# Mutating a nanobody against a mannose-6-phosphate isomerase type II domain

The binder covers a surface of strands and loops on its target, a mannose-6-phosphate isomerase type II C-terminal domain-containing protein. Leucines, isoleucines and a tyrosine lie there among charged side chains.

Target sequence: MNVDSNEKVDRPWGYYINLYGDNNSGYRVKKIVVNVKGKLSLQSHDHRVEHWIIVKGEGRVIVGENCFSVGKGIHIYIPKKALHRIENIGEEDLELIETQIGDYLGEDDIIRYEDIYNRI

Starting nanobody: QVQLQESGGGVVGPGGSLRLACAFSGRTISTFLMAWFRQTPGEERDFVAAISRSGRKTSYGDFVEGRFTITRDNAKNTVNLQMNFLKPEDTADYYCAALDLSAPRTTSWYWGQGTQVTVSS

Folding the sequences together gives this model.
Amino acid sequence: MNVDSNEKVDRPWGYYINLYGDNNSGYRVKKIVVNVKGKLSLQSHDHRVEHWIIVKGEGRVIVGENCFSVGKGIHIYIPKKALHRIENIGEEDLELIETQIGDYLGEDDIIRYEDIYNRI
Amino acid sequence: QVQLQESGGGVVGPGGSLRLACAFSGRTISTFLMAWFRQTPGEERDFVAAISRSGRKTSYGDFVEGRFTITRDNAKNTVNLQMNFLKPEDTADYYCAALDLSAPRTTSWYWGQGTQVTVSS
Repeated sequence: MNVDSNEKVDRPWGYYINLYGDNNSGYRVKKIVVNVKGKLSLQSHDHRVEHWIIVKGEGRVIVGENCFSVGKGIHIYIPKKALHRIENIGEEDLELIETQIGDYLGEDDIIRYEDIYNRI
Repeated sequence: QVQLQESGGGVVGPGGSLRLACAFSGRTISTFLMAWFRQTPGEERDFVAAISRSGRKTSYGDFVEGRFTITRDNAKNTVNLQMNFLKPEDTADYYCAALDLSAPRTTSWYWGQGTQVTVSS
């Protein structure tokens, strides 16, 4: 079993928990929690697609050329190489389930174009 | 206010080269992610290339296959797309786009007017 444990991974914008899957299984499922006014870095991935399902709160997303608001129950598809980011625009934590699918799910497949937290 | 002006499009034979330029004005380009997209009539825009504020990170659409290079010059407020080994499939309107990474809240893209590239046999 190559699933990372259900450890909480803290980030400046909130945290995530790895729930299921790994690089060997071709998928990974995360729960992502974004603090009020938090936003993830703008990023892209060469080797995976992502599916986001919003389960709580309200967000504003960038996916490729599109920018739009989302709320509970909304699904967002992120193709390979698409620029993407989500920002919490609500007054409570923004929570989403992220499913990554691809033949390579390594952390070095993350290209960050923006890092207000100085990681790029 | 932000304005984007593309230039450098034209007609070229297969295997040829073109260099597109995007002049950015109204604000300093240094706080923006810059990108190129392309569109053929009746289709959605395709991602061509993106470049981070510093120029250190770039990415390209799959169809580029190493043939295009995006660069930026923050002192001159410009972005360029060098396109080599052009194919008929590259025929499209090419758009410069900018995303304000300094904004306190997420904003939509700023778009240029586009420049036509035609690759004819």

Numbering runs sequentially along each chain. Initially, the binder's CDR1 and CDR2 loops meet target Y113, its framework meets target G64, E65 and K81, and CDR3 spreads over a patch including target R60, I62, R85 and E87.

All structures here are computer models, and all outcomes are predicted from them rather than measured. Each step mutates the working design, meaning the best one so far.

## Step 1: S108A

Claim: the S108A variant binds better than the starting design. Agree or disagree?

Prediction: Agree, it binds better.

In CDR3, serine only grazes target R60 and C67, whereas alanine rests against C67. A methyl group plausibly suits that nonpolar neighbour better than a hydroxyl does. The mutation is kept.

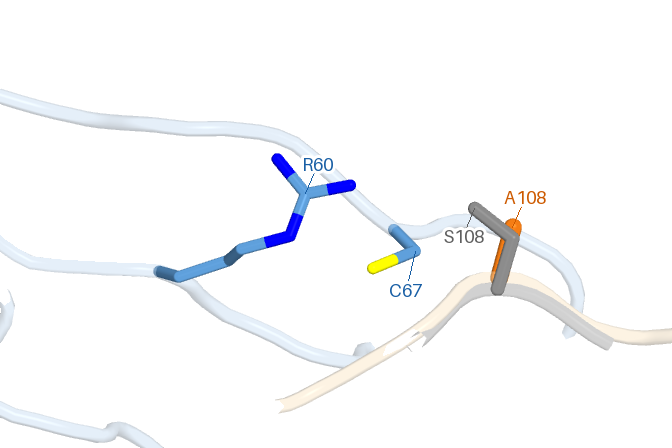
S108A beside target R60 and C67, with the old side chain gray, the new one orange and target residues blue. Dashes in these pictures mark polar contacts in a single prediction; a bond that most other predictions lack is treated as absent in the text.

## Step 2: L101P

How does the L101P variant bind compared with the working design?

Prediction: It binds far more weakly.

This CDR3 position stays against target E114 and gains a backbone hydrogen bond to target R85, so the contacts do not explain the loss. Leucine stays.

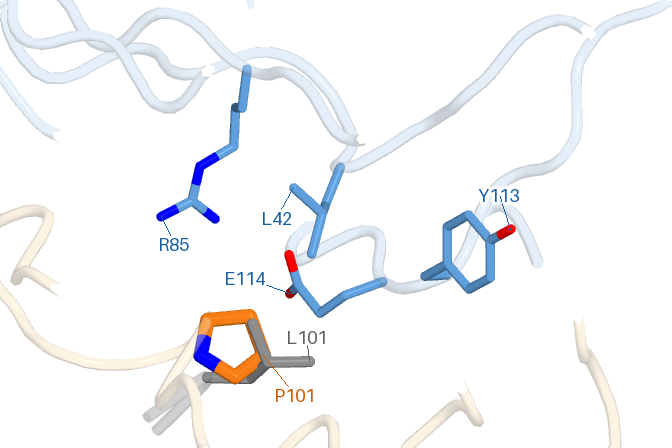
L101P with target L42, R85, Y113 and E114.

## Step 3: S59G, R105G, A108S

Would the nanobody bind better or worse after S59G, R105G and A108S?

Prediction: Better.

In CDR2, G59 gives up serine's hydrogen bond to target Y113. In CDR3, G105 trades a salt bridge with target E87 and contact with I89 for a backbone hydrogen bond to E87, while restoring S108 loosens contact with target C67.

Packing also shifts elsewhere, with binder F47 and A50 settling on target L83, which may outweigh the losses. All three mutations enter the working design.

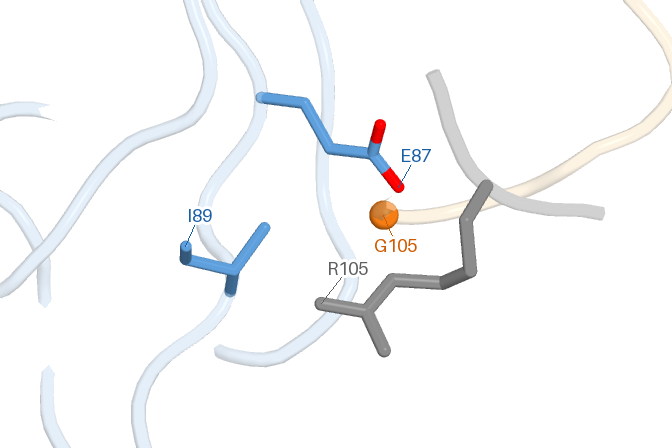
R105G with target E87 and I89.

## Step 4: R53K, T107K, S108T

Do R53K, T107K and S108T improve binding?

Prediction: No, binding is much worse.

In CDR3, T107 lies against target I62 and hydrogen-bonds to target R85 and, through its backbone, R60. Lysine loses all of this, perhaps because its positive charge is unwelcome near arginines. Binder positions 53 and 108 remain peripheral, making T107K the likeliest cause, though it is not isolated. Nothing is kept.

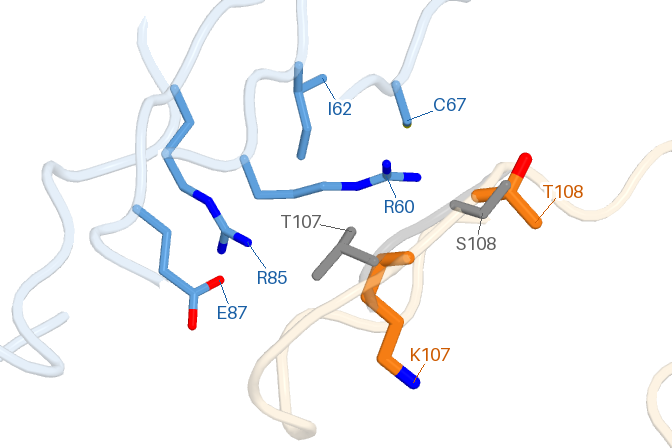
T107K and S108T with target R60, I62, C67, R85 and E87.

## Step 5: G59S, T106L, T107S

Claim: G59S, T106L and T107S make a better binder. Agree or disagree?

Prediction: Disagree; it binds far worse.

Binder S59 regains its hydrogen bond to target Y113, but framework F47 leaves target L83. In CDR3, L106 finds no stable partner, and S107 holds target R60 and I62 but loses the bond to R85. Any of these could contribute, and the set is dropped.

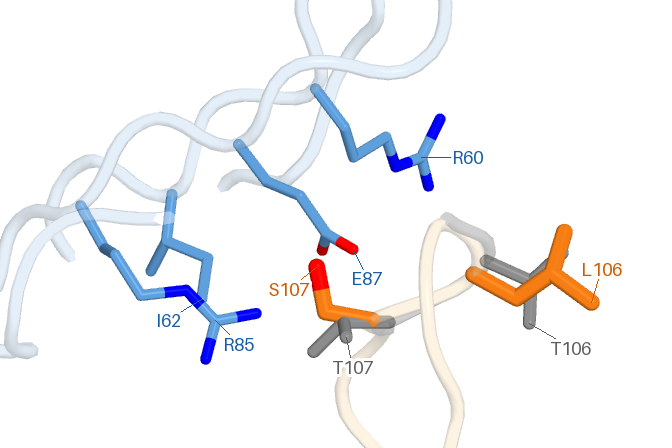
T107S and T106L with target R60, I62, R85 and E87.

## Step 6: L99F, G105R, S108T

How does binding compare after L99F, G105R and S108T?

Prediction: It is much weaker.

Within CDR3, the larger F99 reaches target I62 and R85, while T108 has no lasting contact. R105 forms a salt bridge with target E87 but sits near the positive target R60. Binder T107 also loses its hydrogen bonds to target R60 and R85, suggesting a displaced loop. The working design stands.

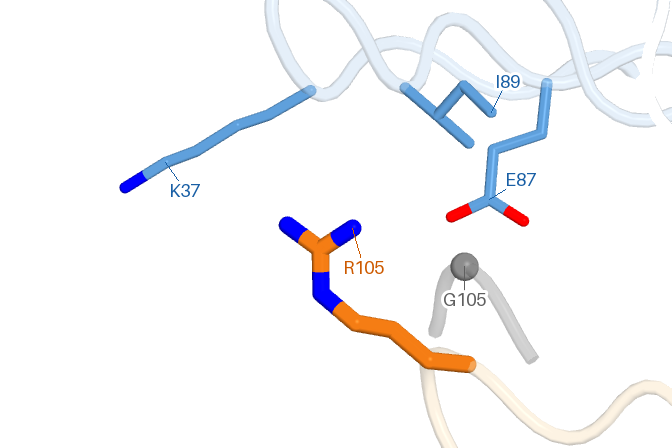
G105R with target K37, E87 and I89.

## Step 7: S52F

Would binding be better or worse after S52F?

Prediction: Far worse, apparently.

The small CDR2 serine sits against target Y113. With phenylalanine, the nanobody cannot be placed reliably. The ring may not fit, but there are no dependable new contacts to confirm that. Serine stays.

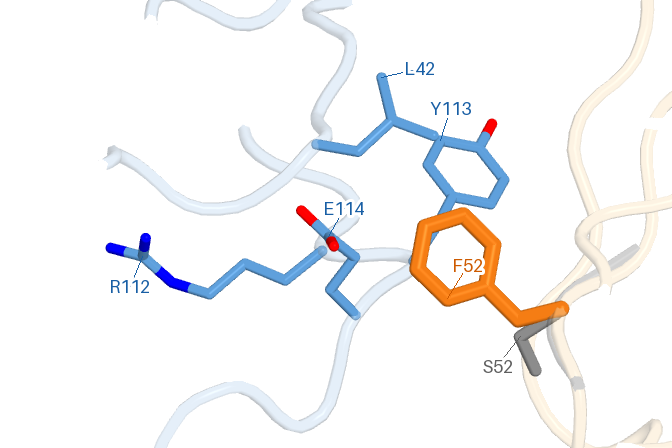
S52F laid onto the earlier design's pose, with target L42, R112, Y113 and E114.

## Step 8: R56K, K57F, G105R

Do R56K, K57F and G105R strengthen binding?

Prediction: No, it weakens.

In CDR2, K56 loses a faint contact with target D115, and F57 meets target I120 instead of skimming I111, R112 and Y113. In CDR3, R105 exchanges the backbone bond to target E87 for packing on target I89 and a hydrogen bond to its backbone. These contacts give no clear reason for the decline. None of the mutations is kept.

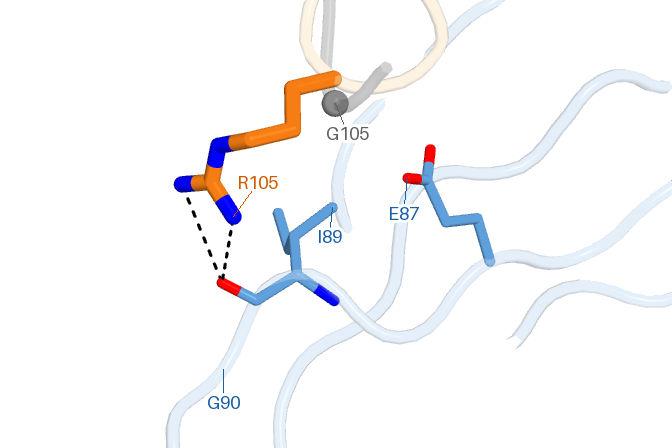
G105R with target E87, I89 and G90.

## Step 9: L101P, T106L, T107I

Claim: L101P, T106L and T107I improve on the working design. Agree or disagree?

Prediction: Agree, the variant binds better.

In CDR3, P101 leaves target L42 but makes backbone hydrogen bonds to target K39 and R85. L106 lies against target R60 and I89, where threonine hardly reached R60. I107 retains target R60 and I62, without threonine's bond to R85. Binder R53 also engages target E114.

All three are carried forward. L101P loses in step 2, and T106L belongs to the losing set in step 5, so their value seems to depend on the surrounding sequence.

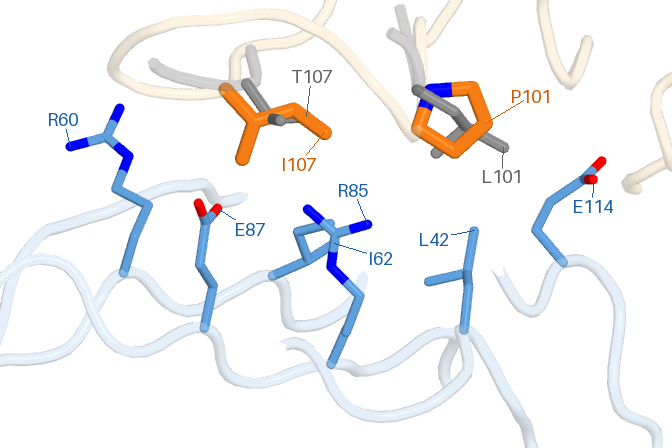
L101P and T107I with target L42, R60, I62, R85, E87 and E114.

## Step 10: S52D

How does the S52D variant compare with the working design?

Prediction: It binds much more weakly.

Aspartate still touches target Y113, but binder L33 and R53 lose contacts with target E114. Repulsion between the two acids is plausible. Together with S52F, this suggests a site suited to a small, neutral residue. Serine is retained.

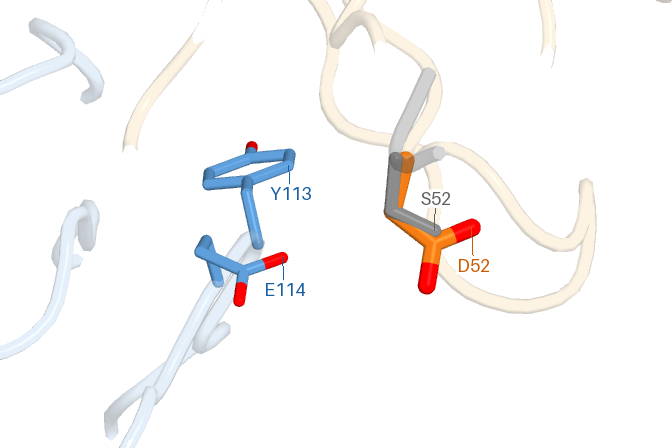
S52D with target Y113 and E114.

## Step 11: I107S

Would the nanobody bind better or worse after I107S?

Prediction: Worse, apparently.

Serine keeps the contacts with target R60 and I62 and adds a hydrogen bond to R85, while binder G105 regains its bond to target E87. However, binder L106 comes away from target R60 and I89. Isoleucine may support neighbouring packing that is worth more than those bonds, and it stays.

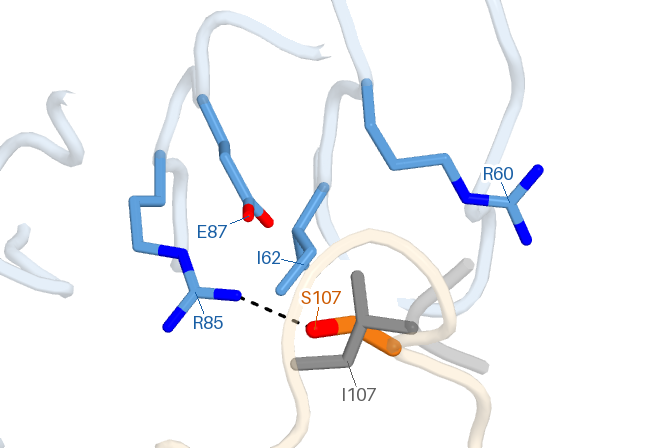
I107S with target R60, I62, R85 and E87.

## Step 12: R53S, G59S, L106P

Do R53S, G59S and L106P improve binding?

Prediction: No, it falls sharply.

In CDR2, S53 hydrogen-bonds to target E114 but cannot replace arginine's salt bridge. S59 bonds to target Y113, while binder F47 and A50 leave target L83. In CDR3, P106 keeps target R60 but loses I89. The blame cannot be divided here, and all three are discarded.

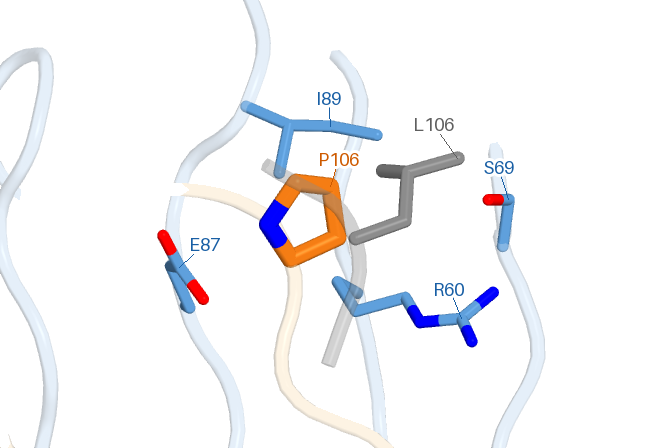
L106P with target R60, S69, E87 and I89.

## Step 13: A50R

Claim: A50R makes a better binder. Agree or disagree?

Prediction: Disagree; it binds worse.

This CDR2 arginine keeps alanine's contacts with target L83 and Y113, adding hydrogen bonds to target S44, Y113 and the K81 backbone. Among other shifts, binder L33 loses target E114 and binder F37 loses target G64. Accommodating a long, charged side chain may cost more than the bonds return. Alanine stays.

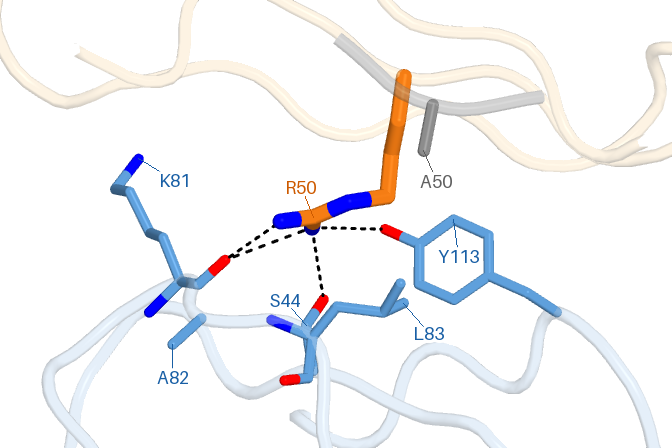
A50R with target S44, K81, A82, L83 and Y113.

## Step 14: T58Y, L99V, I107V

How does binding compare after T58Y, L99V and I107V?

Prediction: It is far weaker.

Beforehand, T58 in CDR2 and L99 in CDR3 only brush the target, while I107 holds target R60 and I62. The variant has no trustworthy modelled placement, so contacts cannot identify the cause. The working design is unchanged.

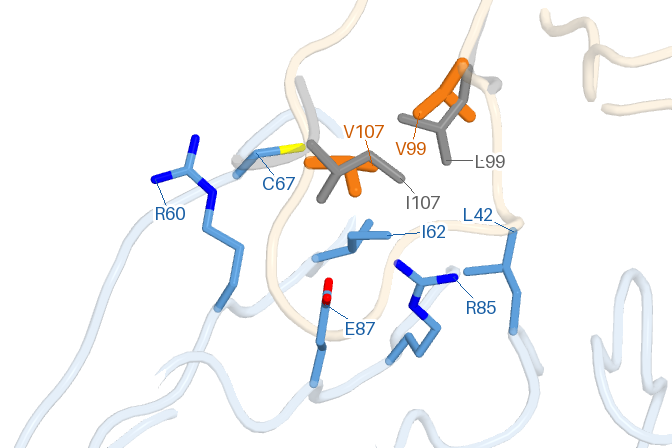
I107V and L99V laid onto the earlier design's pose, with target L42, R60, I62, C67, R85 and E87.

## Step 15: L33H, A50V, I107L

Would binding be better or worse after L33H, A50V and I107L?

Prediction: Much worse, it appears.

In CDR1, H33 adds contact with target L42 and a hydrogen bond to the target Y113 backbone. Binder V50 keeps alanine's partners. L107 touches target I62 and R85 but loses the backbone bond to R60, and binder R53 loses its backbone bond and packing with target E114. Those losses may dominate. The set is dropped.

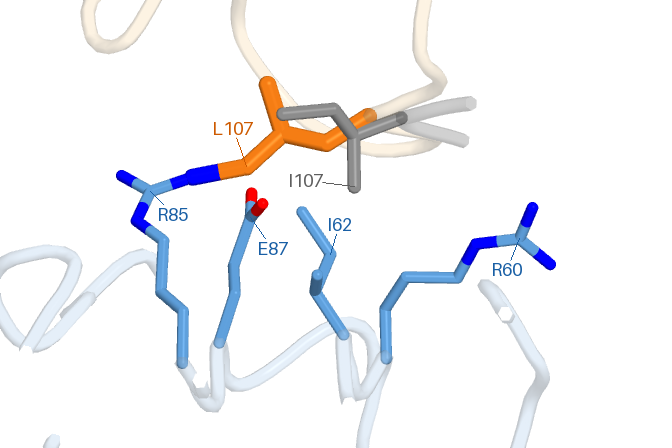
I107L with target R60, I62, R85 and E87.

## Step 16: L33Y, S52I, S102D

Do L33Y, S52I and S102D make the nanobody bind better?

Prediction: No, it binds far worse.

Binder L33 and S52 begin against target Y113, while S102 in CDR3 skims target K39 and I116. No reliable arrangement emerges for the variant. Crowding near Y113 would fit the S52F result, but remains a guess. Nothing is carried forward.

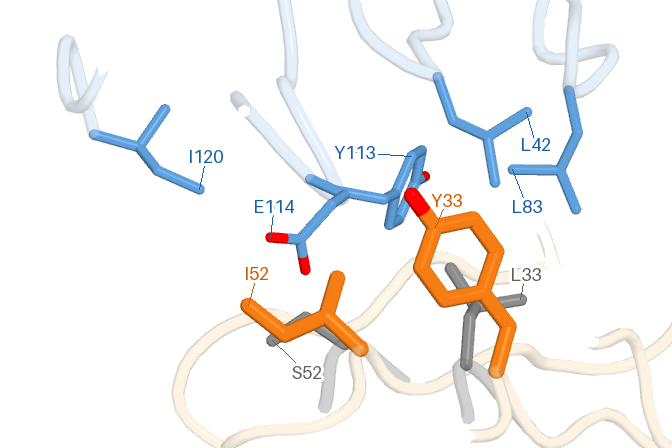
L33Y and S52I laid onto the earlier design's pose, with target L42, L83, Y113, E114 and I120.

## Step 17: G59S

Claim: G59S alone improves on the working design. Agree or disagree?

Prediction: Disagree; it binds far worse.

Serine presses against target Y113 and hydrogen-bonds to it, where glycine makes little contact. Yet binder F47 and A50 lose target L83, and binder R45 loses its backbone bond to target E65. The F47 contact also vanishes in steps 5 and 12, suggesting that glycine lets this face settle closer. Glycine stays.

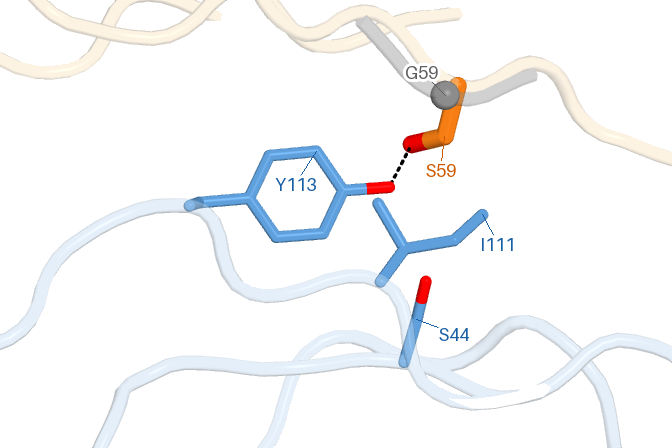
G59S with target S44, I111 and Y113.

## The resulting design

The best design comes from step 9 and carries S59G, L101P, R105G, T106L and T107I. It is predicted to bind far better than the start, with a confidently modelled interface.

Final sequence: QVQLQESGGGVVGPGGSLRLACAFSGRTISTFLMAWFRQTPGEERDFVAAISRSGRKTGYGDFVEGRFTITRDNAKNTVNLQMNFLKPEDTADYYCAALDPSAPGLISWYWGQGTQVTVSS

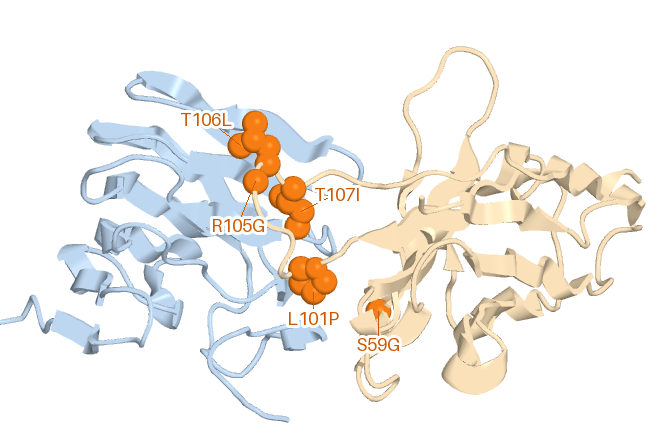
The final complex, with the target pale blue, the binder pale orange and side chains that differ from the start as orange spheres.

## What this target wants

Around target L83 and Y113, the predictions favor small, neutral binder residues: G59, A50 and S52. Nearby, binder L33 supplies nonpolar packing and R53 offers a positive charge to target E114. The binder's aromatic F37, F47, W109 and W111 cover target G64, E65 and L83, and binder D62 pairs with target K81, though no step varies these five positions.

Along target R60, I62 and I89, the predictions favor hydrophobic L106 and I107 in CDR3, combined with P101 and G105. That loop makes backbone hydrogen bonds to target K39, R60 and R85.

The predictions argue against bulk or negative charge at binder position 52, arginine at 50, and serine at 59 or 107. A50R, G59S and I107S each add hydrogen bonding yet weaken predicted binding, so judge any new bond against the packing lost elsewhere.